# Editing a minibinder against Hcp

The target is Hcp, the type VI secretion system needle protein from Bacteroidales.

Target sequence: MQTHLYLHKENTDLPHDEYRGKYPLKHFDYGLSRNVGRKGEITSGVCGGEIRIVIDGFADATLLGWLFDTFRKEDGAIVTLDEHETTFAKLQFSGASVRSYRMNYDSRVKKGVVTIIVIEAKEIVTDNDLFFKNK

Starting binder: EEFEFTFDLDSSRELFELFEFIRRLFDDPDLRNLSLDIIPGDDGDRTSYVAHLYPLFDKEKSQ

Predicted complex (target, then binder):
């Protein structure tokens, strides 16, 4: 199976539409949470919209520009294709900004560069089902 | 031999300077590992970032 991140301008349709960037992924994950107080009490509604994305390789200028421009939000998708290049899974996100950026290099591994970003999305849709929406 | 560098990134110029510094590290054949973390600064509006850079070089054989 192969997974790619696609960045779209404002259109979150299929990956073959116009996109600003396409990045091969080693891994991604996402979830929901709640804030807790000092005594472990729940102090917020559901918190979420974070997606951790592990890119196989270096960032490009598009990714770095996304990080540094504090008003820049992106729409996109993470698409996993099976061995027949058929869509196995699709996660769409909108209104996303970069929270953090990490790069690791290891000279002992051929192609030993990964780029890890954490994004915070206003909305996440998994296979056409609403997973998360921020007010 | 391991090092730690911290950069305050308040503009795109400082981000450019950071990546120029990183390019020079990649010119060193003894570079073993490099970790770079760019996270928001401690201001509440995310107008600044902090970069933590952790290069690790092989120990050279002393002759």
């Amino acid at each position: 199976m192969q997974t790619h991140l696609y960045l779209h301008k404002e259109n979150t349709d299929l990956p073959h539409d116009e996109y600003r960037g396409k990045y091969p992924l080693k891994h991604f994950d996402y979830g929901l949470s709640r804030n807790v107080g000092r005594k472990g009490e729940i102090t917020s509604g559901v918190c979420g919209g974070e997606i951790r994305i592990v890119i196989d390789g270096f960032a490009d200028a598009t990714l770095l520009g996304w990080l540094f421009d504090t008003f820049r939000k992106e729409d996109g998708a993470i698409v996993t294709l099976d061995e027949h290049e058929t869509t196995f899974a699709k996660l769409q996100f909108s209104g996303a900004s970069v929270r953090s950026y990490r790069m690791n290099y290891d000279s002992r591994v051929k192609k030993g560069v990964v780029t890890i970003i954490v994004i915070e999305a206003k909305e996440i849709v998994t296979d056409n089902d609403l997973f998360f929406k921020n007010k | 031999e391991e090092f730690e560098f911290t950069f305050d990134l308040d503009s795109s110029r400082e981000l450019f300077e950071l990546f120029e510094f990183i390019r020079r590290l990649f010119d060193d054949p003894d570079l073993r590992n490099l970790s770079l973390d760019i996270i928001p600064g401690d201001d509440g509006d995310r107008t600044s970032y902090v970069a933590h850079l952790y290069p690790l070089f092989d120990k050279e054989k002393s002759q």

All structures and binding outcomes here are computer predictions, not measurements.

## 1. S35→A and L36→F

On binder strand 2, S35 hydrogen-bonds to target N104, while L36 rests against target Y101 and M103. Do S35→A and L36→F raise, lower or preserve predicted binding?

They lower it sharply, and the mutant cannot be placed reliably on the target. A lost hydrogen bond or crowding by the ring could be responsible. The parent sequence, meaning the best design so far, changes only when a mutant improves on it.

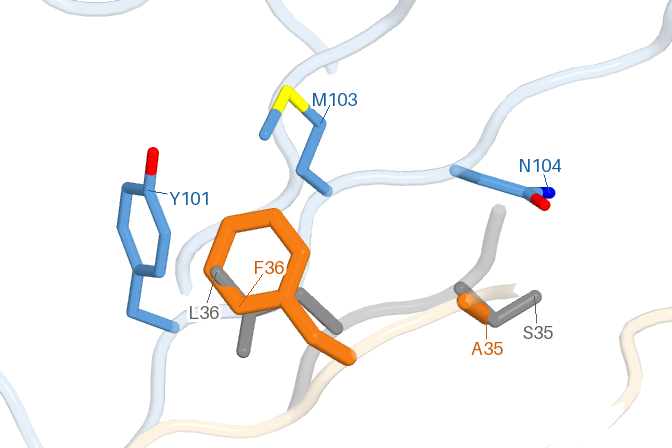
L36→F and S35→A near target Y101, M103 and N104, with old side chains gray, new ones orange and target residues blue. Throughout, dashed lines are the polar contacts of just the one model drawn; the text follows the consensus of the predictions, so the two can differ.

## 2. L9→S, S12→F and P40→I

Binder L9, on strand 1, lies against target F68; S12 and P40 graze target F68 and R99, respectively. Which way does predicted binding move with L9→S, S12→F and P40→I?

Steeply downward, with no dependable binding arrangement. Disturbed packing around target F68 is plausible, but the edits cannot be separated.

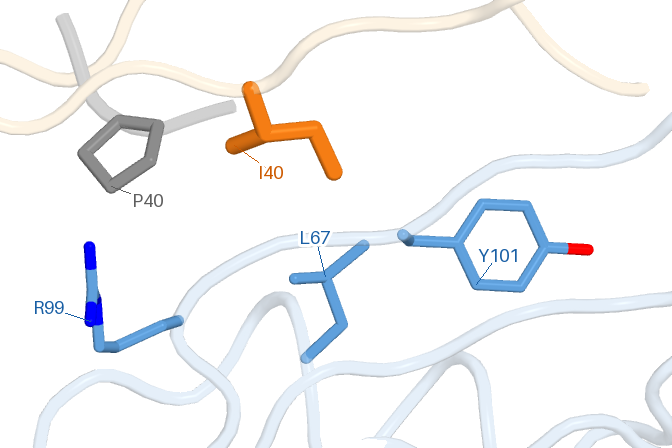
P40→I, overlaid on the parent's pose, with target L67, R99 and Y101.

## 3. S12→Q, R23→Y and D42→P

On binder helix 1, S12 brushes target F68, while R23, like loop residue D42, has no lasting contact. Would S12→Q, R23→Y and D42→P compromise the binder's hold?

Unlikely; the hold is predicted to tighten, and this mutant becomes the parent sequence. Q12 meets target F68, Y23 meets target F58, and binder F19 gains target Y101. The helix probably benefits from covering more aromatic surface, although P42, still without contact, may contribute.

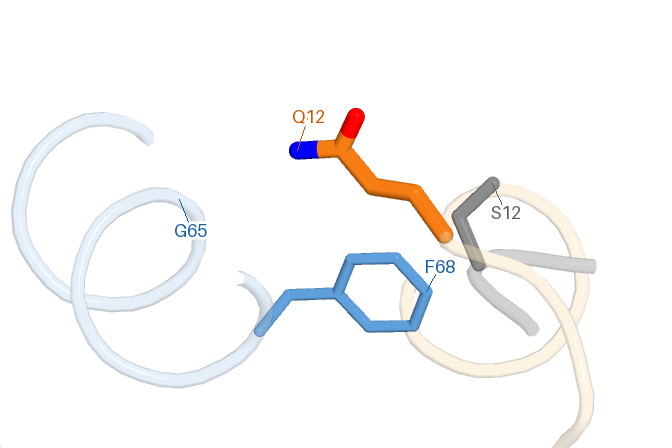
S12→Q with target G65 and F68.

## 4. F26→V

Binder F26, on helix 1, contacts target F58, Y105 and V113. Suppose F26→V is introduced. What happens to binding?

It is predicted to improve, and the edit is kept. V26 retains target Y105, while binder L34 gains target M103 and binder R32 approaches target R108. A smaller hydrophobic side chain may let neighboring residues settle closer.

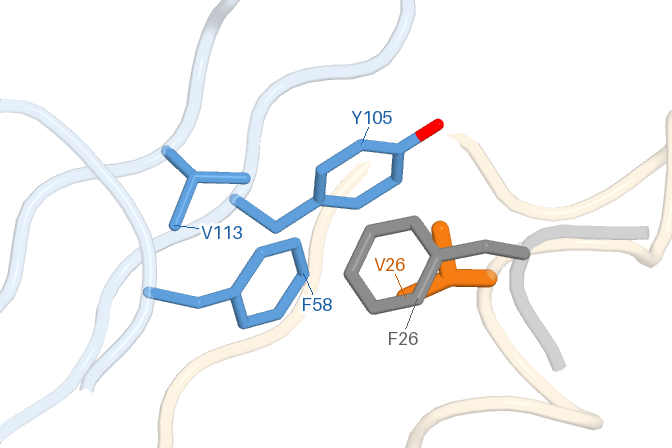
F26→V with target F58, Y105 and V113.

## 5. L31→W, R32→I and S35→D

Binder loop residue L31 leans on target Y105, R32 pairs backbones with target S107, and S35 hydrogen-bonds to target N104. Is predicted binding raised, lowered or preserved by L31→W, R32→I and S35→D?

It is greatly lowered, and no credible complex emerges. Tryptophan may fit poorly beside target Y105, though its effect is not isolated.

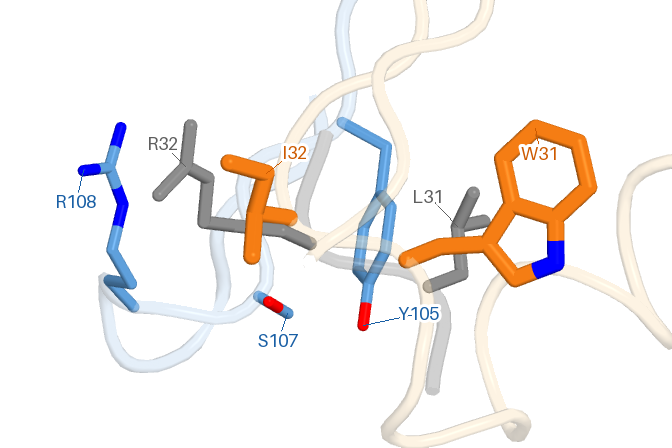
R32→I and L31→W with target Y105, S107 and R108.

## 6. N33→V, Y49→R and L56→D

Binder N33 skims target Y105, D106 and R108. On strand 3, Y49 contacts target F68 and T70, while L56 has no steady partner. Where do N33→V, Y49→R and L56→D send computed binding?

Upward, so all three enter the parent sequence. R49 lies along target F68 and hydrogen-bonds to the backbone of target L67 and F68. V33 meets target D106, binder F16 gains target A61, and D56 remains unengaged. Arginine's hydrogen-bond donors suit the exposed carbonyls at a helix end, which may explain some of the gain.

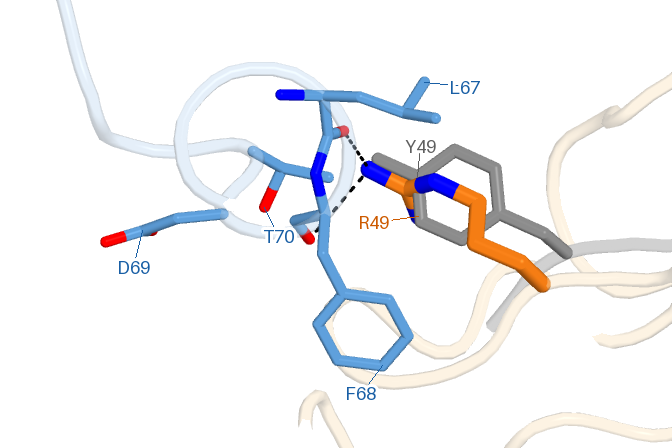
Y49→R with target L67, F68, D69 and T70.

## 7. R32→Y, L34→W and R49→Q

Binder R32 and L34 pair backbones with target S107 and Y105, and R49 bonds to target L67 and F68. Would R32→Y, L34→W and R49→Q loosen the hold?

Yes, the predicted loss is large. Backbone pairing survives and W34 reaches target M103, but Q49 keeps only its bond to target L67. Binder L15, F16 and I22 all lose contacts, suggesting that the bulky tryptophan displaces helix 1.

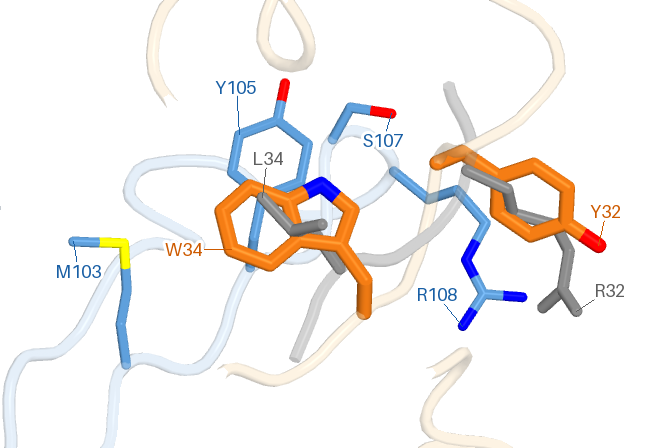
R32→Y and L34→W with target M103, Y105, S107 and R108.

## 8. V26→A, V33→F and D37→R

Binder V26 touches target F58 and Y105, V33 touches target D106, and D37 forms a salt bridge with target R102. Suppose V26→A, V33→F and D37→R are made. How does binding respond?

It is predicted to weaken greatly. A26 keeps target Y105 but loses F58, F33 stays on target D106, and R37 lies against target R102. Repulsion between the arginines and thinner packing may both contribute.

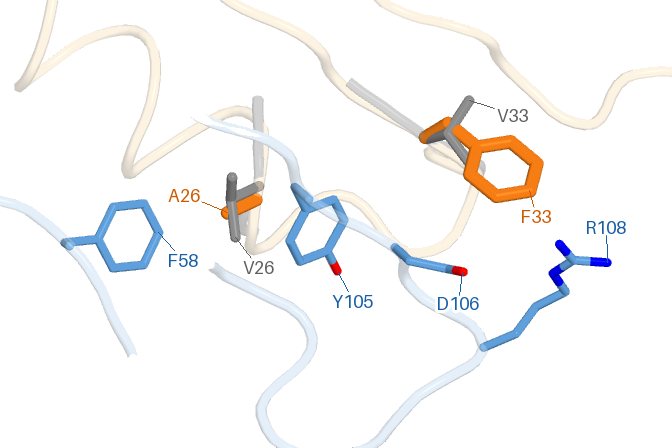
V33→F and V26→A with target F58, Y105, D106 and R108.

## 9. L9→V, V26→A and S35→D

Binder L9 now only grazes target F68, V26 contacts target F58 and Y105, and S35 bonds to target N104. Do L9→V, V26→A and S35→D raise, lower or preserve modelled binding?

They lower it. V9 and D35 keep the old contacts, but A26 loses target F58 and binder V33 leaves target D106. Alanine is possibly too small to span both aromatic rings.

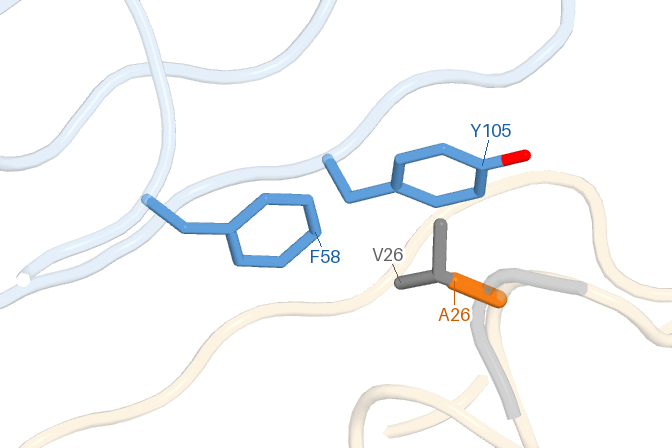
V26→A with target F58 and Y105.

## 10. L31→E

Binder L31 sits against target Y105, and its backbone bonds to target S107. In which direction does L31→E move predicted binding?

Far downward, leaving no trustworthy placement. This lone edit suggests that the face of target Y105 needs a hydrophobic partner, since burying a carboxylate costs favorable interactions with water.

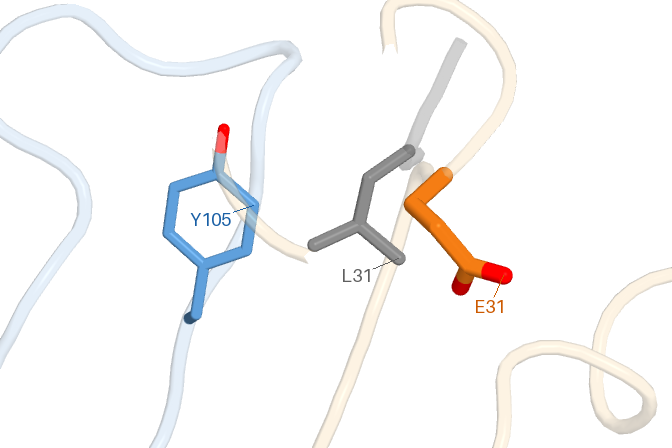
L31→E with target Y105.

## 11. L15→N, L31→P and L36→F

Binder L15, on helix 1, covers target L64 and F68; L31 and L36 cover target Y105 and M103, respectively. Would L15→N, L31→P and L36→F compromise the hold?

Yes, severely in the prediction, which finds no convincing complex. Asparagine adds polarity, proline constrains the loop and phenylalanine adds bulk; any could disrupt the leucines' hydrophobic fit.

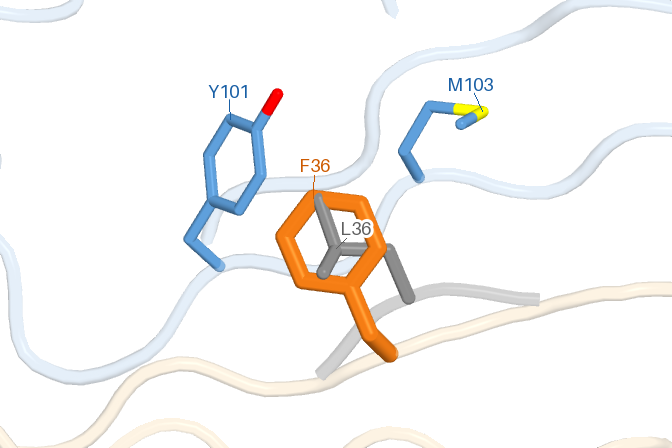
L36→F with target Y101 and M103.

## 12. L31→Y, R32→E and R49→D

Binder L31 touches target Y105, R32 sits beside target R108, and R49 bonds to the backbone of target L67 and F68. Suppose L31→Y, R32→E and R49→D are introduced. What becomes of binding?

It is expected to be far weaker, with no reliable docking. Aspartate cannot donate arginine's hydrogen bonds, and any attraction between E32 and target R108 apparently fails to offset losing both R49 and L31.

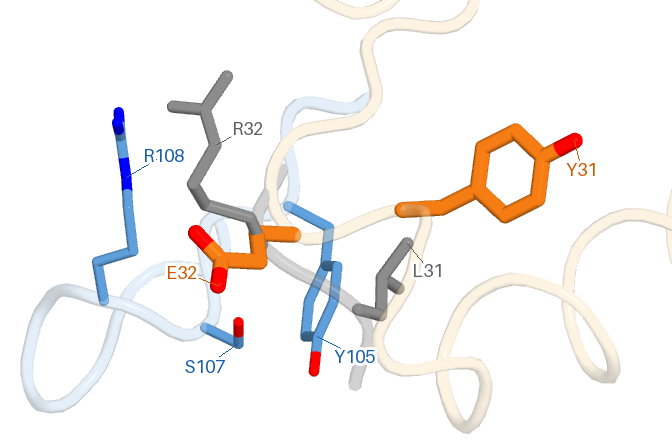
R32→E and L31→Y with target Y105, S107 and R108.

## 13. S11→G and I22→T

Binder loop residue S11 brushes target F68, and I22, on helix 1, presses against target M103. Is computed binding raised, lowered or preserved by S11→G and I22→T?

It is lowered. G11 loses contact, T22 scarcely reaches target M103, and binder L15 and F16 lose target L64 and A61, respectively. A smaller, more polar side chain or a floppier loop may unsettle the helix.

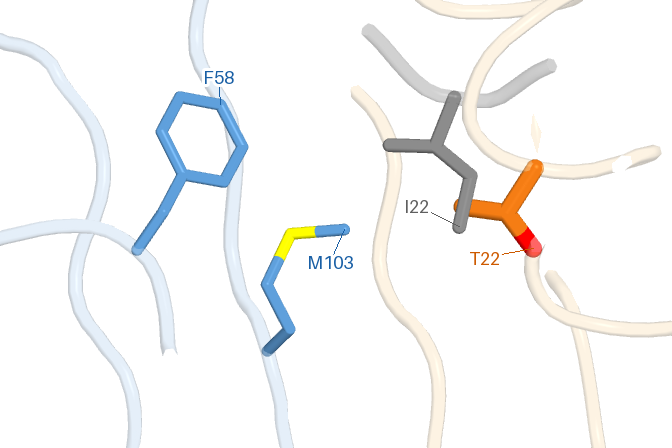
I22→T with target F58 and M103.

## 14. L9→M, L15→E and R49→F

Binder L9 skims target F68, L15 covers target L64 and F68, and R49 bonds to the nearby target backbone. Which way do L9→M, L15→E and R49→F shift predicted binding?

Sharply downward. M9 finds target F71, but E15 loses target L64, and F49 touches target T70 without the backbone bonds. Those missing bonds and a charge on a hydrophobic patch are plausible causes.

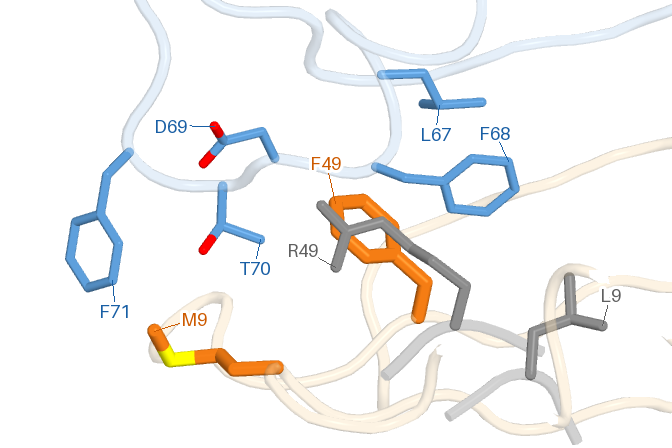
R49→F and L9→M with target L67, F68, T70 and F71.

## 15. S11→D, I38→L and R49→Y

Binder S11 grazes target F68, I38 on strand 2 contacts target L67 and Y101, and R49 bonds to target L67 and F68. Would S11→D, I38→L and R49→Y weaken the hold?

Yes, the modelled hold is much weaker. D11 makes no lasting contact, L38 trades target L67 for F68, and Y49 rests on target L67 without hydrogen bonds. Losing arginine's bonds probably matters, as may leucine's different branching.

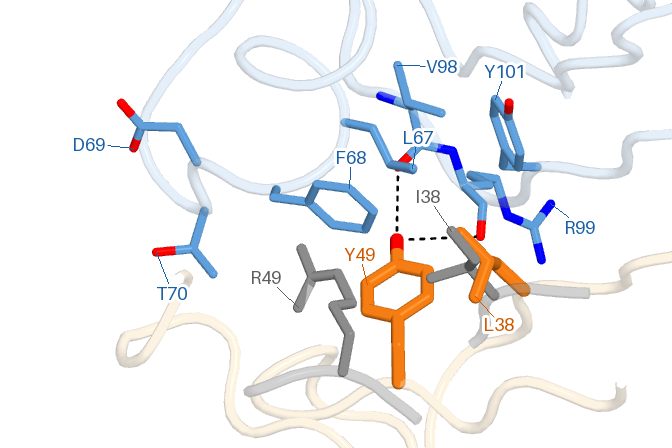
R49→Y and I38→L with target L67, F68, T70 and Y101.

## 16. D37→F

Binder D37, on strand 2, forms a salt bridge with target R102. Suppose D37→F is made. What happens to binding?

Little change is predicted, and the parent sequence stays. F37 still lies against target R102, so either the salt bridge is dispensable or the ring compensates. This hints that any harm from D37→R in mutant 8 comes from the added positive charge.

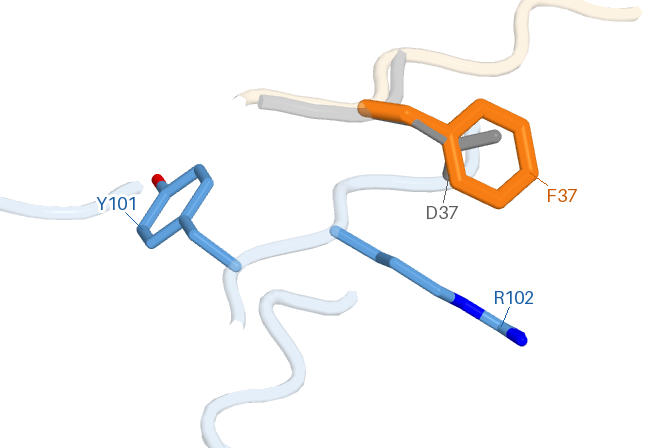
D37→F with target Y101 and R102.

## 17. T47→S and D58→E

In the binder's loops, T47 lightly touches target F68 and D58 has no steady partner. Do T47→S and D58→E raise, lower or preserve predicted binding?

They raise it, and both join the parent sequence. S47 settles against target F68 and bonds to the backbone of target T70, while binder R49 also gains a bond to T70. Binder E58 forms a salt bridge with target R108. Shedding a methyl group may allow a closer approach, and glutamate reaches farther than aspartate; either could supply the gain.

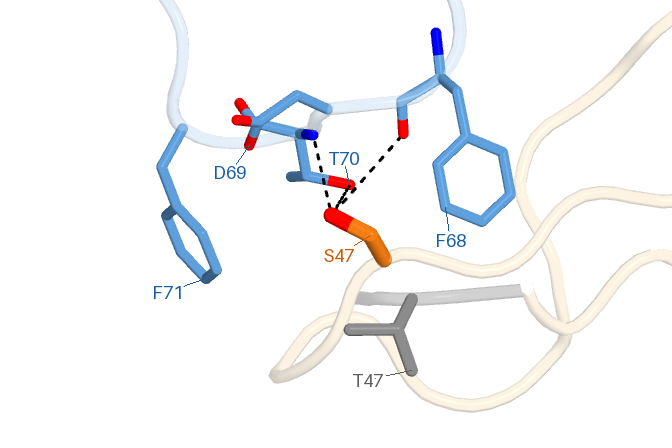
T47→S with target F68, D69, T70 and F71.

## 18. G41→R

Binder G41 sits in a loop without lasting target contact. Which direction does computed binding take with G41→R?

Downward. R41 finds no partner either, yet binder S47 and R49 lose their bonds to target T70. Direct contacts at position 41 do not explain this; the loop may need glycine's backbone freedom.

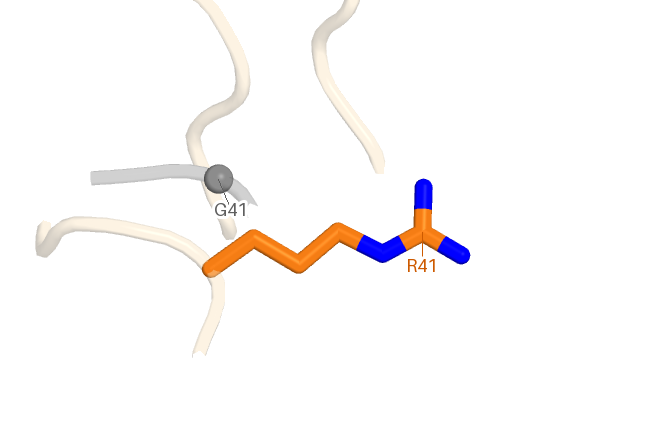
G41→R, with no target residue close enough to draw.

## 19. S35→D

Binder S35 hydrogen-bonds to target N104. Would S35→D compromise the hold?

Unlikely; the predicted hold stays about the same, and the edit is not kept. D35 preserves the bond, although binder V33 leaves target D106. The losses in mutants 5 and 9 therefore probably stem from their other edits, though the parent sequences differ.

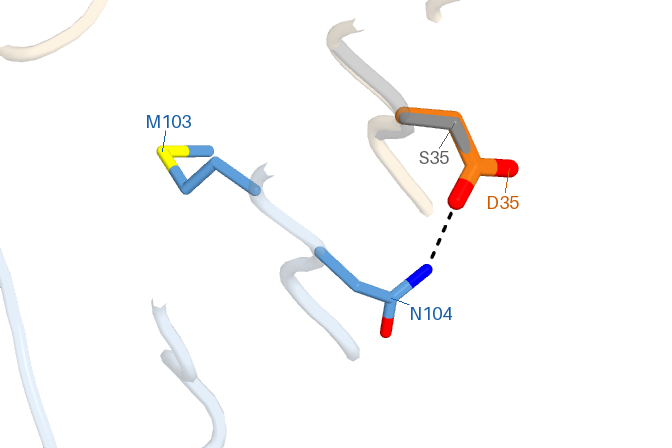
S35→D with target M103 and N104.

## What this target wants from a binder

Mutant 17 is the best design, predicted to bind far better than the start through a confidently modelled interface. It carries S12→Q, R23→Y, F26→V, N33→V, D42→P, T47→S, Y49→R, L56→D and D58→E.

Final binder: EEFEFTFDLDSQRELFELFEFIYRLVDDPDLRVLSLDIIPGPDGDRSSRVAHLYPDFEKEKSQ

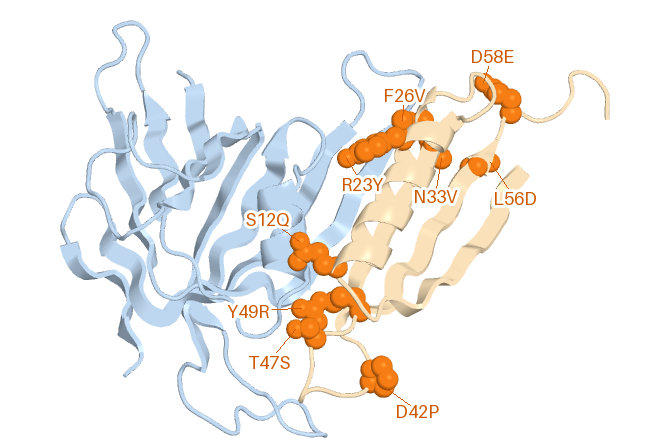
The final complex, with the target pale blue, the binder pale orange and side chains that differ from the start as orange spheres.

The predictions favor a binder strand whose residues 32, 34, 36 and 38 pair backbones with target S107, Y105, M103 and Y101, flanked by hydrophobic side chains of fitting size. Single edits support binder L31 and V26 against target Y105. Combined edits suggest keeping binder L15 on target L64 and F68, binder I22 on target M103, and binder Q12 and Y23 on target F68 and F58.

Polar contacts appear to complete the fit, though no edit isolates them: arginine at binder 49 for the backbone of target L67 and F68, serine at 47 for target T70, and glutamate at 58 for target R108. Binder position 35 tolerates aspartate, and 37 tolerates phenylalanine.

The predictions disfavor glutamate at binder 31 and arginine in place of G41. Less certainly, they argue against other replacements for L31 or R49, large rings at 34 and 36, polar side chains at 15 and 22, alanine at 26, and a positive charge facing target R102.